# Shaping a minibinder for a Knr4/Smi1-like protein

How does a small protein hold on to a surface that mixes clusters of acidic side chains with a few basic ones and a hydrophobic loop? Charged groups need partners to repay the water they lose on binding, while nonpolar groups need a close fit. This is the problem that our target, a Knr4/Smi1-like domain-containing protein, sets for a 67-residue minibinder.

Target sequence: MSEQLSRWYRGRLVVGPFKPFEVDEVERLEWAIGLPLPSSYRSFLEAAGGKRLTYSVRLPACEPEPFQSFDDLYQLGRDDDGDYGWGTLLGEYRRSRDGWLAQEVSLAGLLPIARNGGSDTLFLDLNPATHGQLHAFVHGIPIPGYLPKGVFTKVADDFGAYLHSLFVEPDLAADTWADAVESDSTDPWRRTVEEWLDKELPGWRAESWAAASVPERGV

Starting binder: SVEELRRQGRRQIRKIKRIMRKEYDPADIIIDPAYDDEKPRFVFYLRFKTGEKRRFYFENGELKEIK

Computed backbone of the complex, before any changes:
């Protein structure tokens, strides 16, 4: 695990571990796909290719549930054995070509770059005409008696625009803070969460959930 | 509502990830939720890079394993 817990990249907090950037891993990925990575995404991998980006994005096509998340970032690396690409860009690319989603939508030129629980996947479009755009497949959690319908939709014009569109929902902030205060005030992760909330949700300390979670004076 | 249940499920997945980083590298876990309408709660199927498979649910805010 990287000594650094997190990095700020274009105003967003990326959580580690961070993989050292290796040019030959990028070249191997581009060779396998047959198409180049957009410079905006390559720059991200160089500077902050971490594991977590815990934010929400508004996707109108997903109404009535427009706020979606793709927390788990795929990273450079080689394929792993097994049914999944285990979080590597190359492995997840190869897995997606033969998976069930490829039976539902064309994945030609689309590189999976992040996921959430279940089948929700964020794709980087490498096709020349739409190069650098982001798209998402959102399936949603299946609930008995309610058949989910997958939504495939454009998310952003490029990776920078995607980062700009991200936001923190109040209940995500509350949940994250509640877990962080289980550690004392010297804990590096707790300090990281405070810095994150100061940036993303100014005034958060005045919220009822912030005060209720912090130990009271005389405890 | 279905929207509220799905939101709850997504929040619980994030909590599992925070809990599990004490024992596992988060990159080594795949989490798949399923809703059990007979015991109205989510069951989380965790698949580990080691090949291990475990099932969990939340009860009174605590993560419990289904053996």
């Amino acid at each position: 695990m990287s000594e650094q817990l997190s990095r700020w990249y274009r105003g967003r907090l990326v959580v580690g571990p961070f993989k050292p950037f290796e040019v030959d891993e990028v070249e191997r990925l581009e060779w396998a796909i047959g198409l180049p990575l957009p410079s905006s995404y390559r720059s991200f991998l160089e500077a902050a290719g971490g594991k977590r980006l815990t934010y929400s994005v508004r996707l109108p096509a997903c109404e009535p549930e427009p706020f979606q998340s793709f927390d788990d970032l795929y990273q450079l690396g080689r394929d792993d054995d097994g049914d999944y690409g285990w979080g590597t860009l190359l492995g997840e690319y190869r897995r997606s070509r033969d998976g069930w989603l490829a039976q539902e939508v064309s994945l030609a030129g689309l590189l999976p770059i992040a996921r959430n629980g279940g089948s929700d996947t964020l794709f980087l479009d490498l096709n020349p005409a739409t190069h650098g755009q982001l798209h998402a497949f959102v399936h949603g959690i299946p609930i008995p008696g309610y058949l989910p319908k997958g939504v495939f939709t454009k998310v952003a014009d490029d990776f920078g625009a995607y980062l700009h569109s991200l936001f923190v929902e109040p209940d995500l902030a509350a949940d994250t803070w509640a877990d962080a205060v289980e550690s004392d005030s010297t804990d590096p992760w707790r300090r990281t969460v405070e810095e994150w909330l100061d940036k993303e949700l100014p005034g958060w300390r005045a919220e009822s959930w912030a005060a209720a979670s912090v130990p009271e004076r005389g405890v | 509502s279905v929207e509220e249940l799905r939101r709850q499920g997504r929040r619980q997945i994030r909590k599992i990830k925070r809990i599990m980083r004490k024992e596992y590298d988060p990159a080594d876990i795949i989490i798949d939720p399923a809703y059990d309408d007979e015991k109205p709660r989510f069951v989380f199927y965790l698949r580990f890079k080691t090949g291990e498979k475990r099932r969990f649910y939340f009860e009174n805010g605590e993560l419990k394993e289904i053996k």

All structures and outcomes here are computed predictions of the interface, and none has been checked by experiment. Each variant is built on and compared with the baseline, the best design so far.

## 1. Glu3Lys and Arg7Lys

What happens when two lysines enter the binder's first helix? The variant ranks worse and is set aside. Arg7 forms salt bridges with target Glu169 and Asp171, whereas Lys7 reaches only Asp171. Lys3 still lies against target Glu65 but lacks the contact Glu3 makes with Pro64. Either loss could matter.

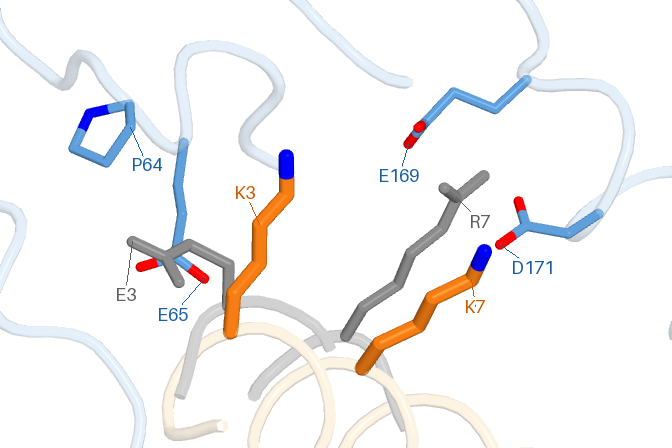
Glu3Lys and Arg7Lys near target Pro64, Glu65, Glu169 and Asp171, with old side chains gray, new ones orange and target residues blue. Here and below, any dashes link polar atoms that lie close in one sampled model; the description keeps to bonds found in a majority of the models.

## 2. Arg47Glu

Does reversing a charge on the binder's second strand matter? The ranking hardly moves, so the baseline stays. Arg47 rests against target Trp86, which Glu47 only grazes. Meanwhile the backbone of binder Ala27 gains a hydrogen bond to target Arg115, perhaps offsetting the loss.

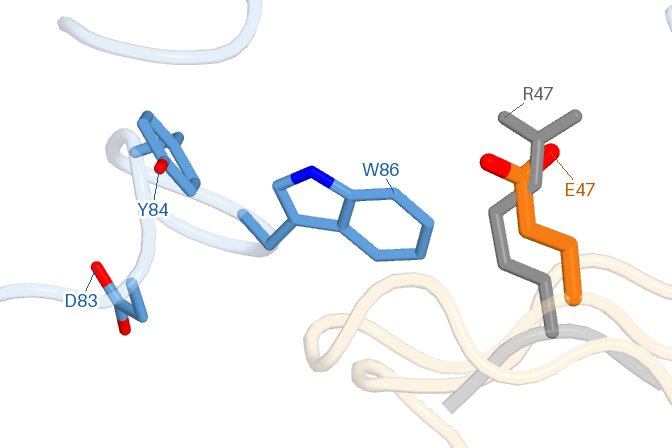
Arg47Glu beside target Asp83, Tyr84 and Trp86.

## 3. Ile30Asn and Lys49Leu

What if a first-strand residue turns polar while a loop residue turns nonpolar? The pair comes out level and is not kept. Asn30 preserves the contact with target Trp86 and adds a hydrogen bond to Arg115. Leu49 gives up the salt bridge to target Asp80 but lies against Asp83 and Trp86. The gains and losses may cancel.

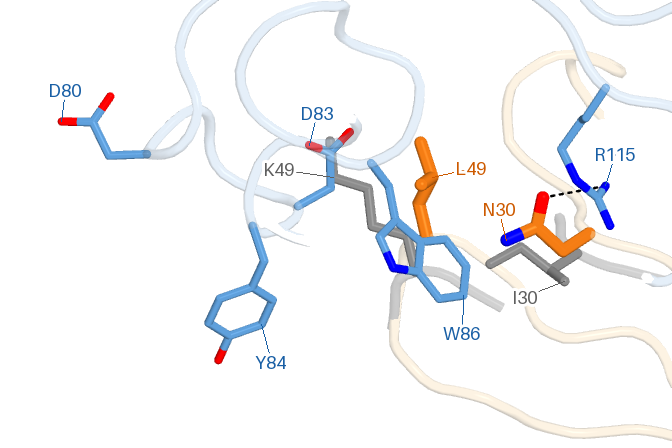
Ile30Asn and Lys49Leu with target Asp80, Asp83, Trp86 and Arg115.

## 4. Tyr35Val

How does a small branched side chain fare in place of this first-strand ring? It ranks about the same, and Tyr35 stays. Valine touches target Ile143 and Pro144, as tyrosine does, and also Pro142. This suggests that the hydrophobic loop accepts a nonpolar partner here without requiring a ring.

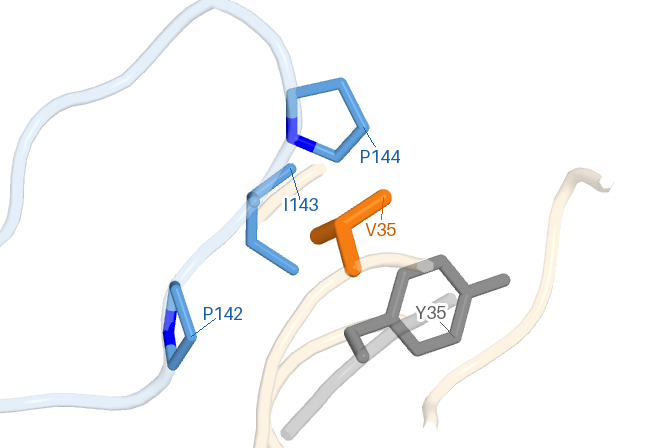
Tyr35Val beside target Pro142, Ile143 and Pro144.

## 5. Arg47Asn

What does a neutral amide do at strand position 47? The predicted effect is negative, so arginine remains. Asn47 loses most of the contact with target Trp86, but so does glutamate, with no penalty. The cause may lie elsewhere: binder Arg6 stops packing against target Ile141, and binder Arg7 loses its salt bridge to target Glu169.

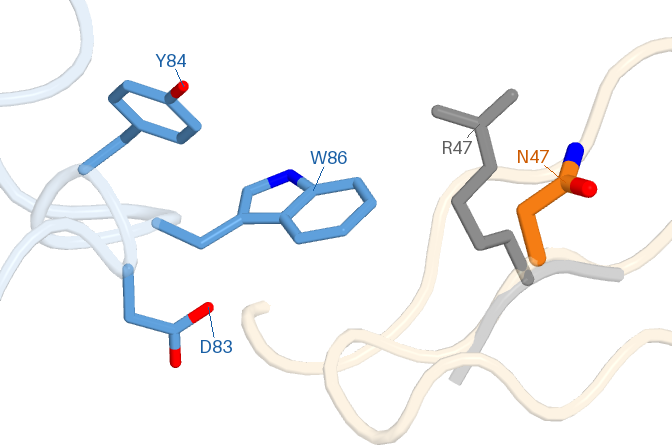
Arg47Asn near target Asp83, Tyr84 and Trp86.

## 6. Arg6Ile and Arg10Lys

What follows from replacing two arginines a turn apart on the first helix? The variant ranks far better and becomes the baseline.

Arg6 has a salt bridge to target Glu65 and a hydrogen bond to the Ile141 backbone. Ile6 gives up both and nestles against target Glu65, Ile143 and Tyr146. Lys10 keeps arginine's bridge to target Glu65, adds one to Glu169, touches Ile141 and hydrogen-bonds to the Phe67 backbone. Plausibly, isoleucine suits the hydrophobic loop while lysine serves the neighboring acids. The whole binder also shifts, and neither mutation can be credited alone.

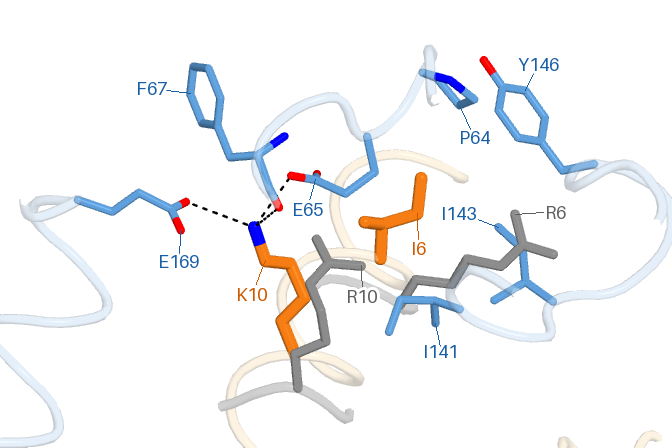
Arg6Ile and Arg10Lys among target Glu65, Phe67, Ile141, Ile143, Tyr146 and Glu169.

## 7. Arg14Lys

How does the arginine-to-lysine exchange play out one turn further along? It comes out far behind in the prediction, and Arg14 stays. Arginine bridges target Glu169 and Asp175 and lies against Leu172, while lysine scarcely reaches Glu169. Binder Arg7 and Lys10 each lose a salt bridge too. Positive charge alone is evidently insufficient: the site probably needs arginine's reach and broad guanidinium group.

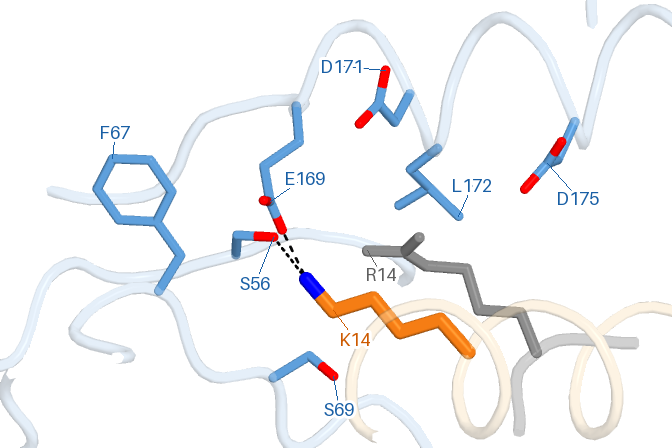
Arg14Lys with target Glu169, Asp171, Leu172 and Asp175.

## 8. Glu59Arg and Glu62Lys

What about making the third and fourth strands more positive? This is predicted to diminish binding, so both glutamates remain. Neither position has a lasting contact with the target before or after. Binder Arg14 loses its packing against target Asp175, but the contacts offer no direct explanation.

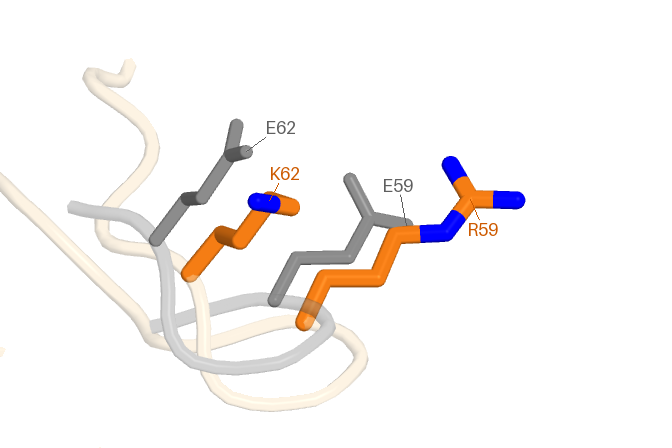
Glu59Arg and Glu62Lys, with no target residue close enough to draw.

## 9. Gly9Ser and Arg14Tyr

How does the helix respond to a serine at position 9 and a ring at 14? The variant ranks lower and is dropped. Ser9, like glycine, only brushes target Ile141. Tyr14 rests against target Asp175 but cannot replace arginine's salt bridges to Glu169 and Asp175. That loss is the likelier cause, although the two mutations are not separated.

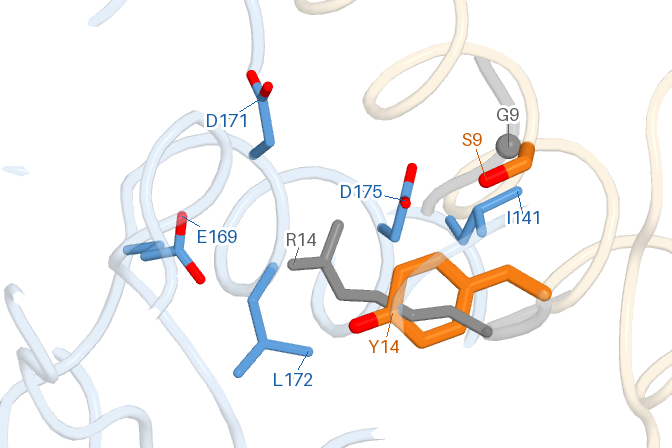
Gly9Ser and Arg14Tyr near target Ile141, Glu169, Leu172 and Asp175.

## 10. Arg21Tyr

And if tyrosine replaces an arginine near the end of that helix? The predicted effect is positive, and Tyr21 joins the baseline. Arg21 pairs with target Asp72 but sits close to the like charge of Arg52. Tyrosine lies against both and hydrogen-bonds to Asp72, probably keeping a polar link without the repulsion. Binder Ile31 and Asp32 also gain hydrogen bonds to the target backbone at Gly118 and Ser119.

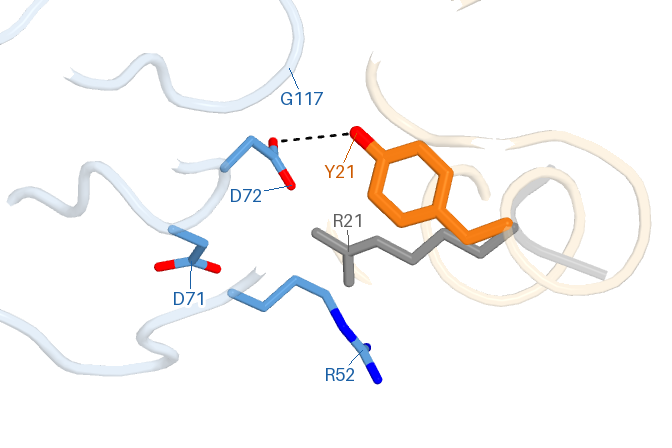
Arg21Tyr beside target Arg52, Asp71, Asp72 and Gly117.

## 11. Lys10Phe and Lys17Ser

What comes of trading two helix lysines for uncharged residues? The variant ranks far worse, and both lysines stay. Phe10 finds packing against target Gln68 and Val138 but forfeits the bridges to Glu65 and Glu169 and the hydrogen bond to Phe67. Ser17 bonds to the backbone of target Gly117, whereas Lys17 bridges Asp71 and Asp72. Losing charge partners at two acidic patches likely outweighs the new contacts.

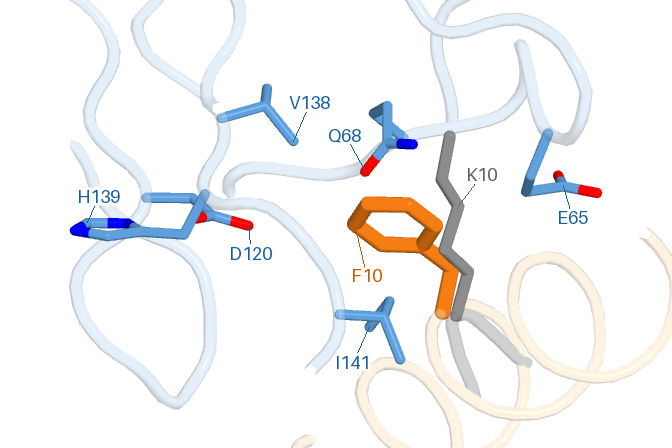
Lys10Phe, with the old binder laid onto the new pose, near target Glu65, Gln68, Val138 and Ile141.

## 12. Arg47Pro

What does proline do in the second strand? The prediction is essentially unchanged, and the baseline stands. Proline often disturbs strands because it lacks a backbone amide hydrogen. In this baseline, however, Arg47 already makes only glancing contact with target Trp86, as does Pro47, so there may be little to lose at the interface.

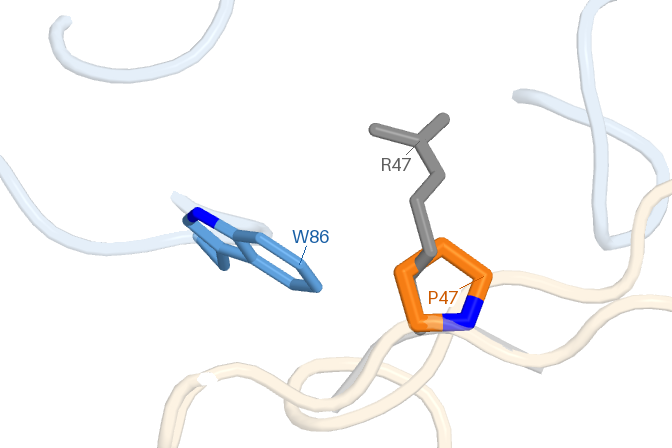
Arg47Pro beside target Trp86.

## 13. Tyr21Asn

Can a smaller neutral side chain serve at helix position 21? Asparagine ranks lower, so tyrosine is retained. Asn21 hardly reaches target Arg52 and loses the packing and hydrogen bond with Asp72. The binder's bonds to the backbone of target Gly118 and Ser119 also disappear. Tyrosine thus seems to contribute through its size and reach as well as its neutrality.

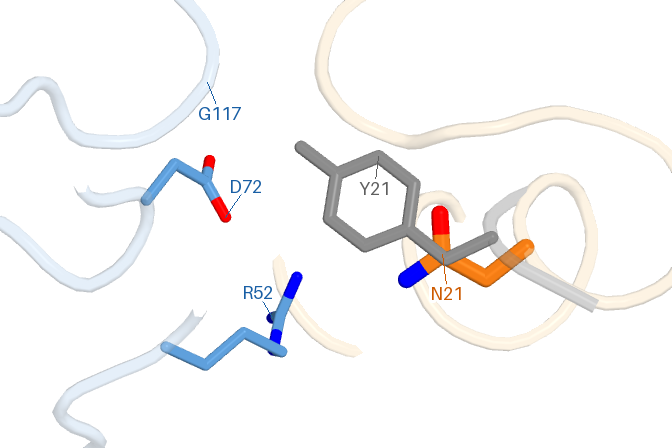
Tyr21Asn with target Arg52, Asp72 and Gly117.

## 14. Phe48Leu

Does it matter whether this second-strand residue is aromatic? The variant ties with the baseline, more or less, and is not carried forward. Both side chains merely skim target Trp86, which suggests a minor role at the interface.

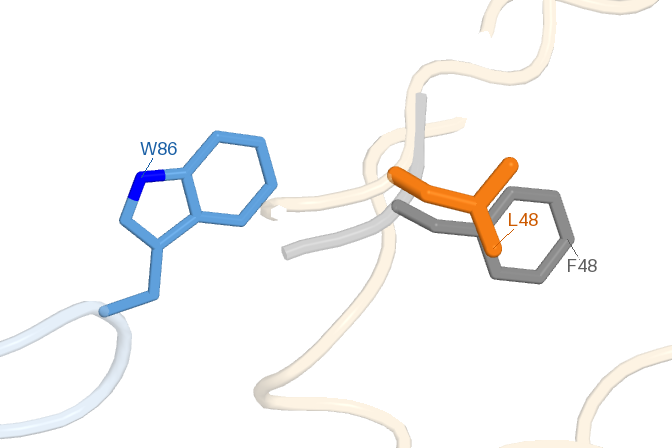
Phe48Leu near target Trp86.

## 15. Ile6Tyr and Arg14Glu

What if the helix takes a larger residue at position 6 and an acid at 14? The pair comes out behind in the prediction and is discarded. Tyr6 loses target Pro64 but adds Ile141 and Tyr146. Glu14 loses arginine's contacts with target Leu172 and Asp175, and binder Arg7 and Lys10 lose salt bridges as well. An acid facing an acidic patch is the likely liability, leaving tyrosine's own effect unknown.

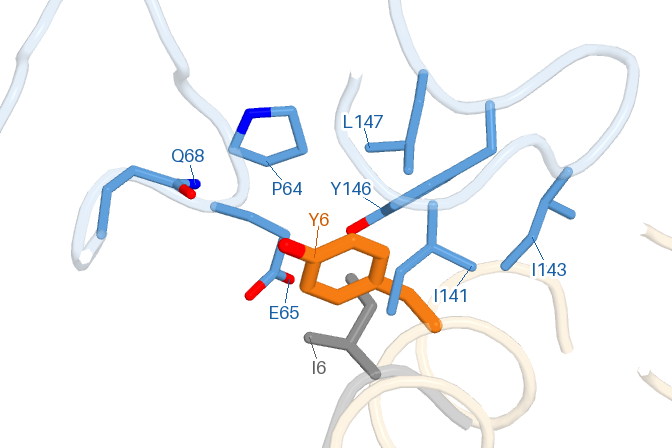
Ile6Tyr among target Pro64, Glu65, Ile141, Ile143 and Tyr146.

## 16. Lys22Thr

What happens when the last turn of the helix loses a positive charge? The predicted effect is about neutral, and Lys22 stays. Lysine forms a salt bridge with target Asp179, while threonine has no stable partner. The bridge may be worth little, as is common for ion pairs exposed to water.

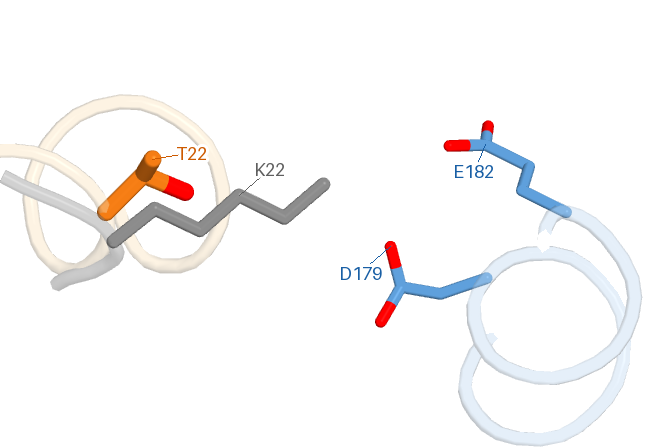
Lys22Thr near target Asp179 and Glu182.

## 17. Ile13His and Tyr35Phe

How does a histidine in the helix combine with removing a hydroxyl from the first strand? Together they are predicted to boost binding, and both are kept. Tyr35 only grazes target Pro142 in the baseline, whereas Phe35 settles against Pro142 and Pro144, a natural setting for a nonpolar ring. Position 13 exchanges a faint contact with target Ile141 for faint ones with Asn116 and Gly118, and binder Arg11 gains a salt bridge to target Asp171. The ring's packing is a plausible reason, but neither mutation is tested alone.

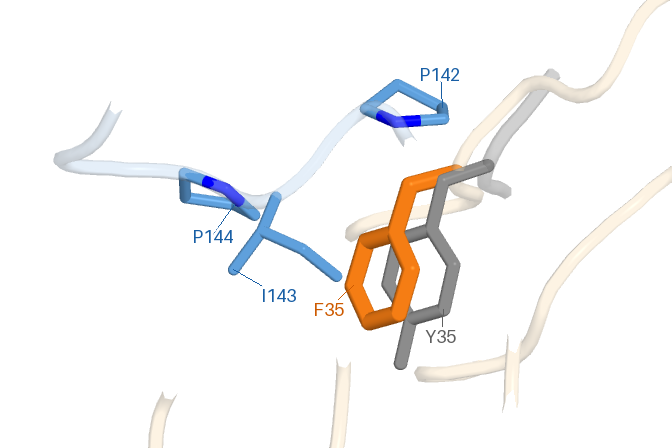
Tyr35Phe beside target Pro142, Ile143 and Pro144.

## What this target wants from a binder

The best design carries Arg6Ile, Arg10Lys, Ile13His, Arg21Tyr and Tyr35Phe. It ranks far higher than the start, and its interface is predicted with confidence.

Final binder: SVEELIRQGKRQHRKIKRIMYKEYDPADIIIDPAFDDEKPRFVFYLRFKTGEKRRFYFENGELKEIK

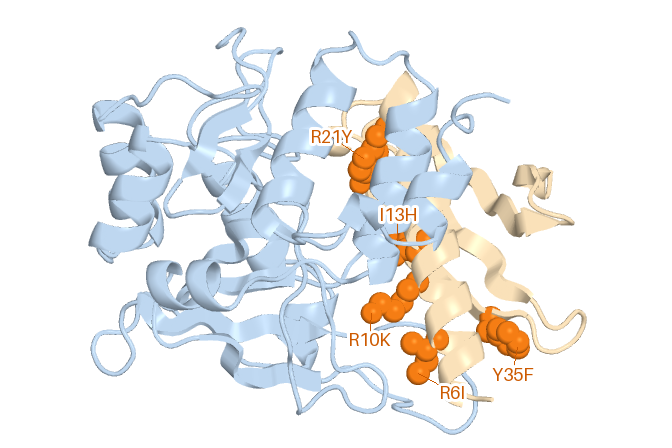
The final complex, with the target pale blue, the binder pale orange and side chains that differ from the start as orange spheres.

The predictions favor a helix that presents positive charges directly to the target's acids. Binder Arg7 and Arg11 meet target Asp171, Lys10 meets target Glu169, Arg14 meets target Asp175, and Lys17 meets target Asp71 and Asp72. The evidence is clearest at position 14, where even lysine is a poor substitute for arginine.

Against the target's loop from Ile141 to Pro144, they favor nonpolar side chains, supplied by binder Leu5, Ile6, Pro33, Phe35 and Phe42. Where target Arg52 adjoins Asp72, they prefer a large, neutral hydrogen-bond donor, binder Tyr21. The binder's first strand adds hydrogen bonds along target Arg115 to Ser119.

Binder positions 22 and 48 appear more forgiving, as does 47, apart from asparagine. The changes to avoid, by these predictions, are replacing Arg14, removing the charges at 10 and 17 together, shrinking Tyr21, and adding positive charge at 59 and 62, where it has no target partner.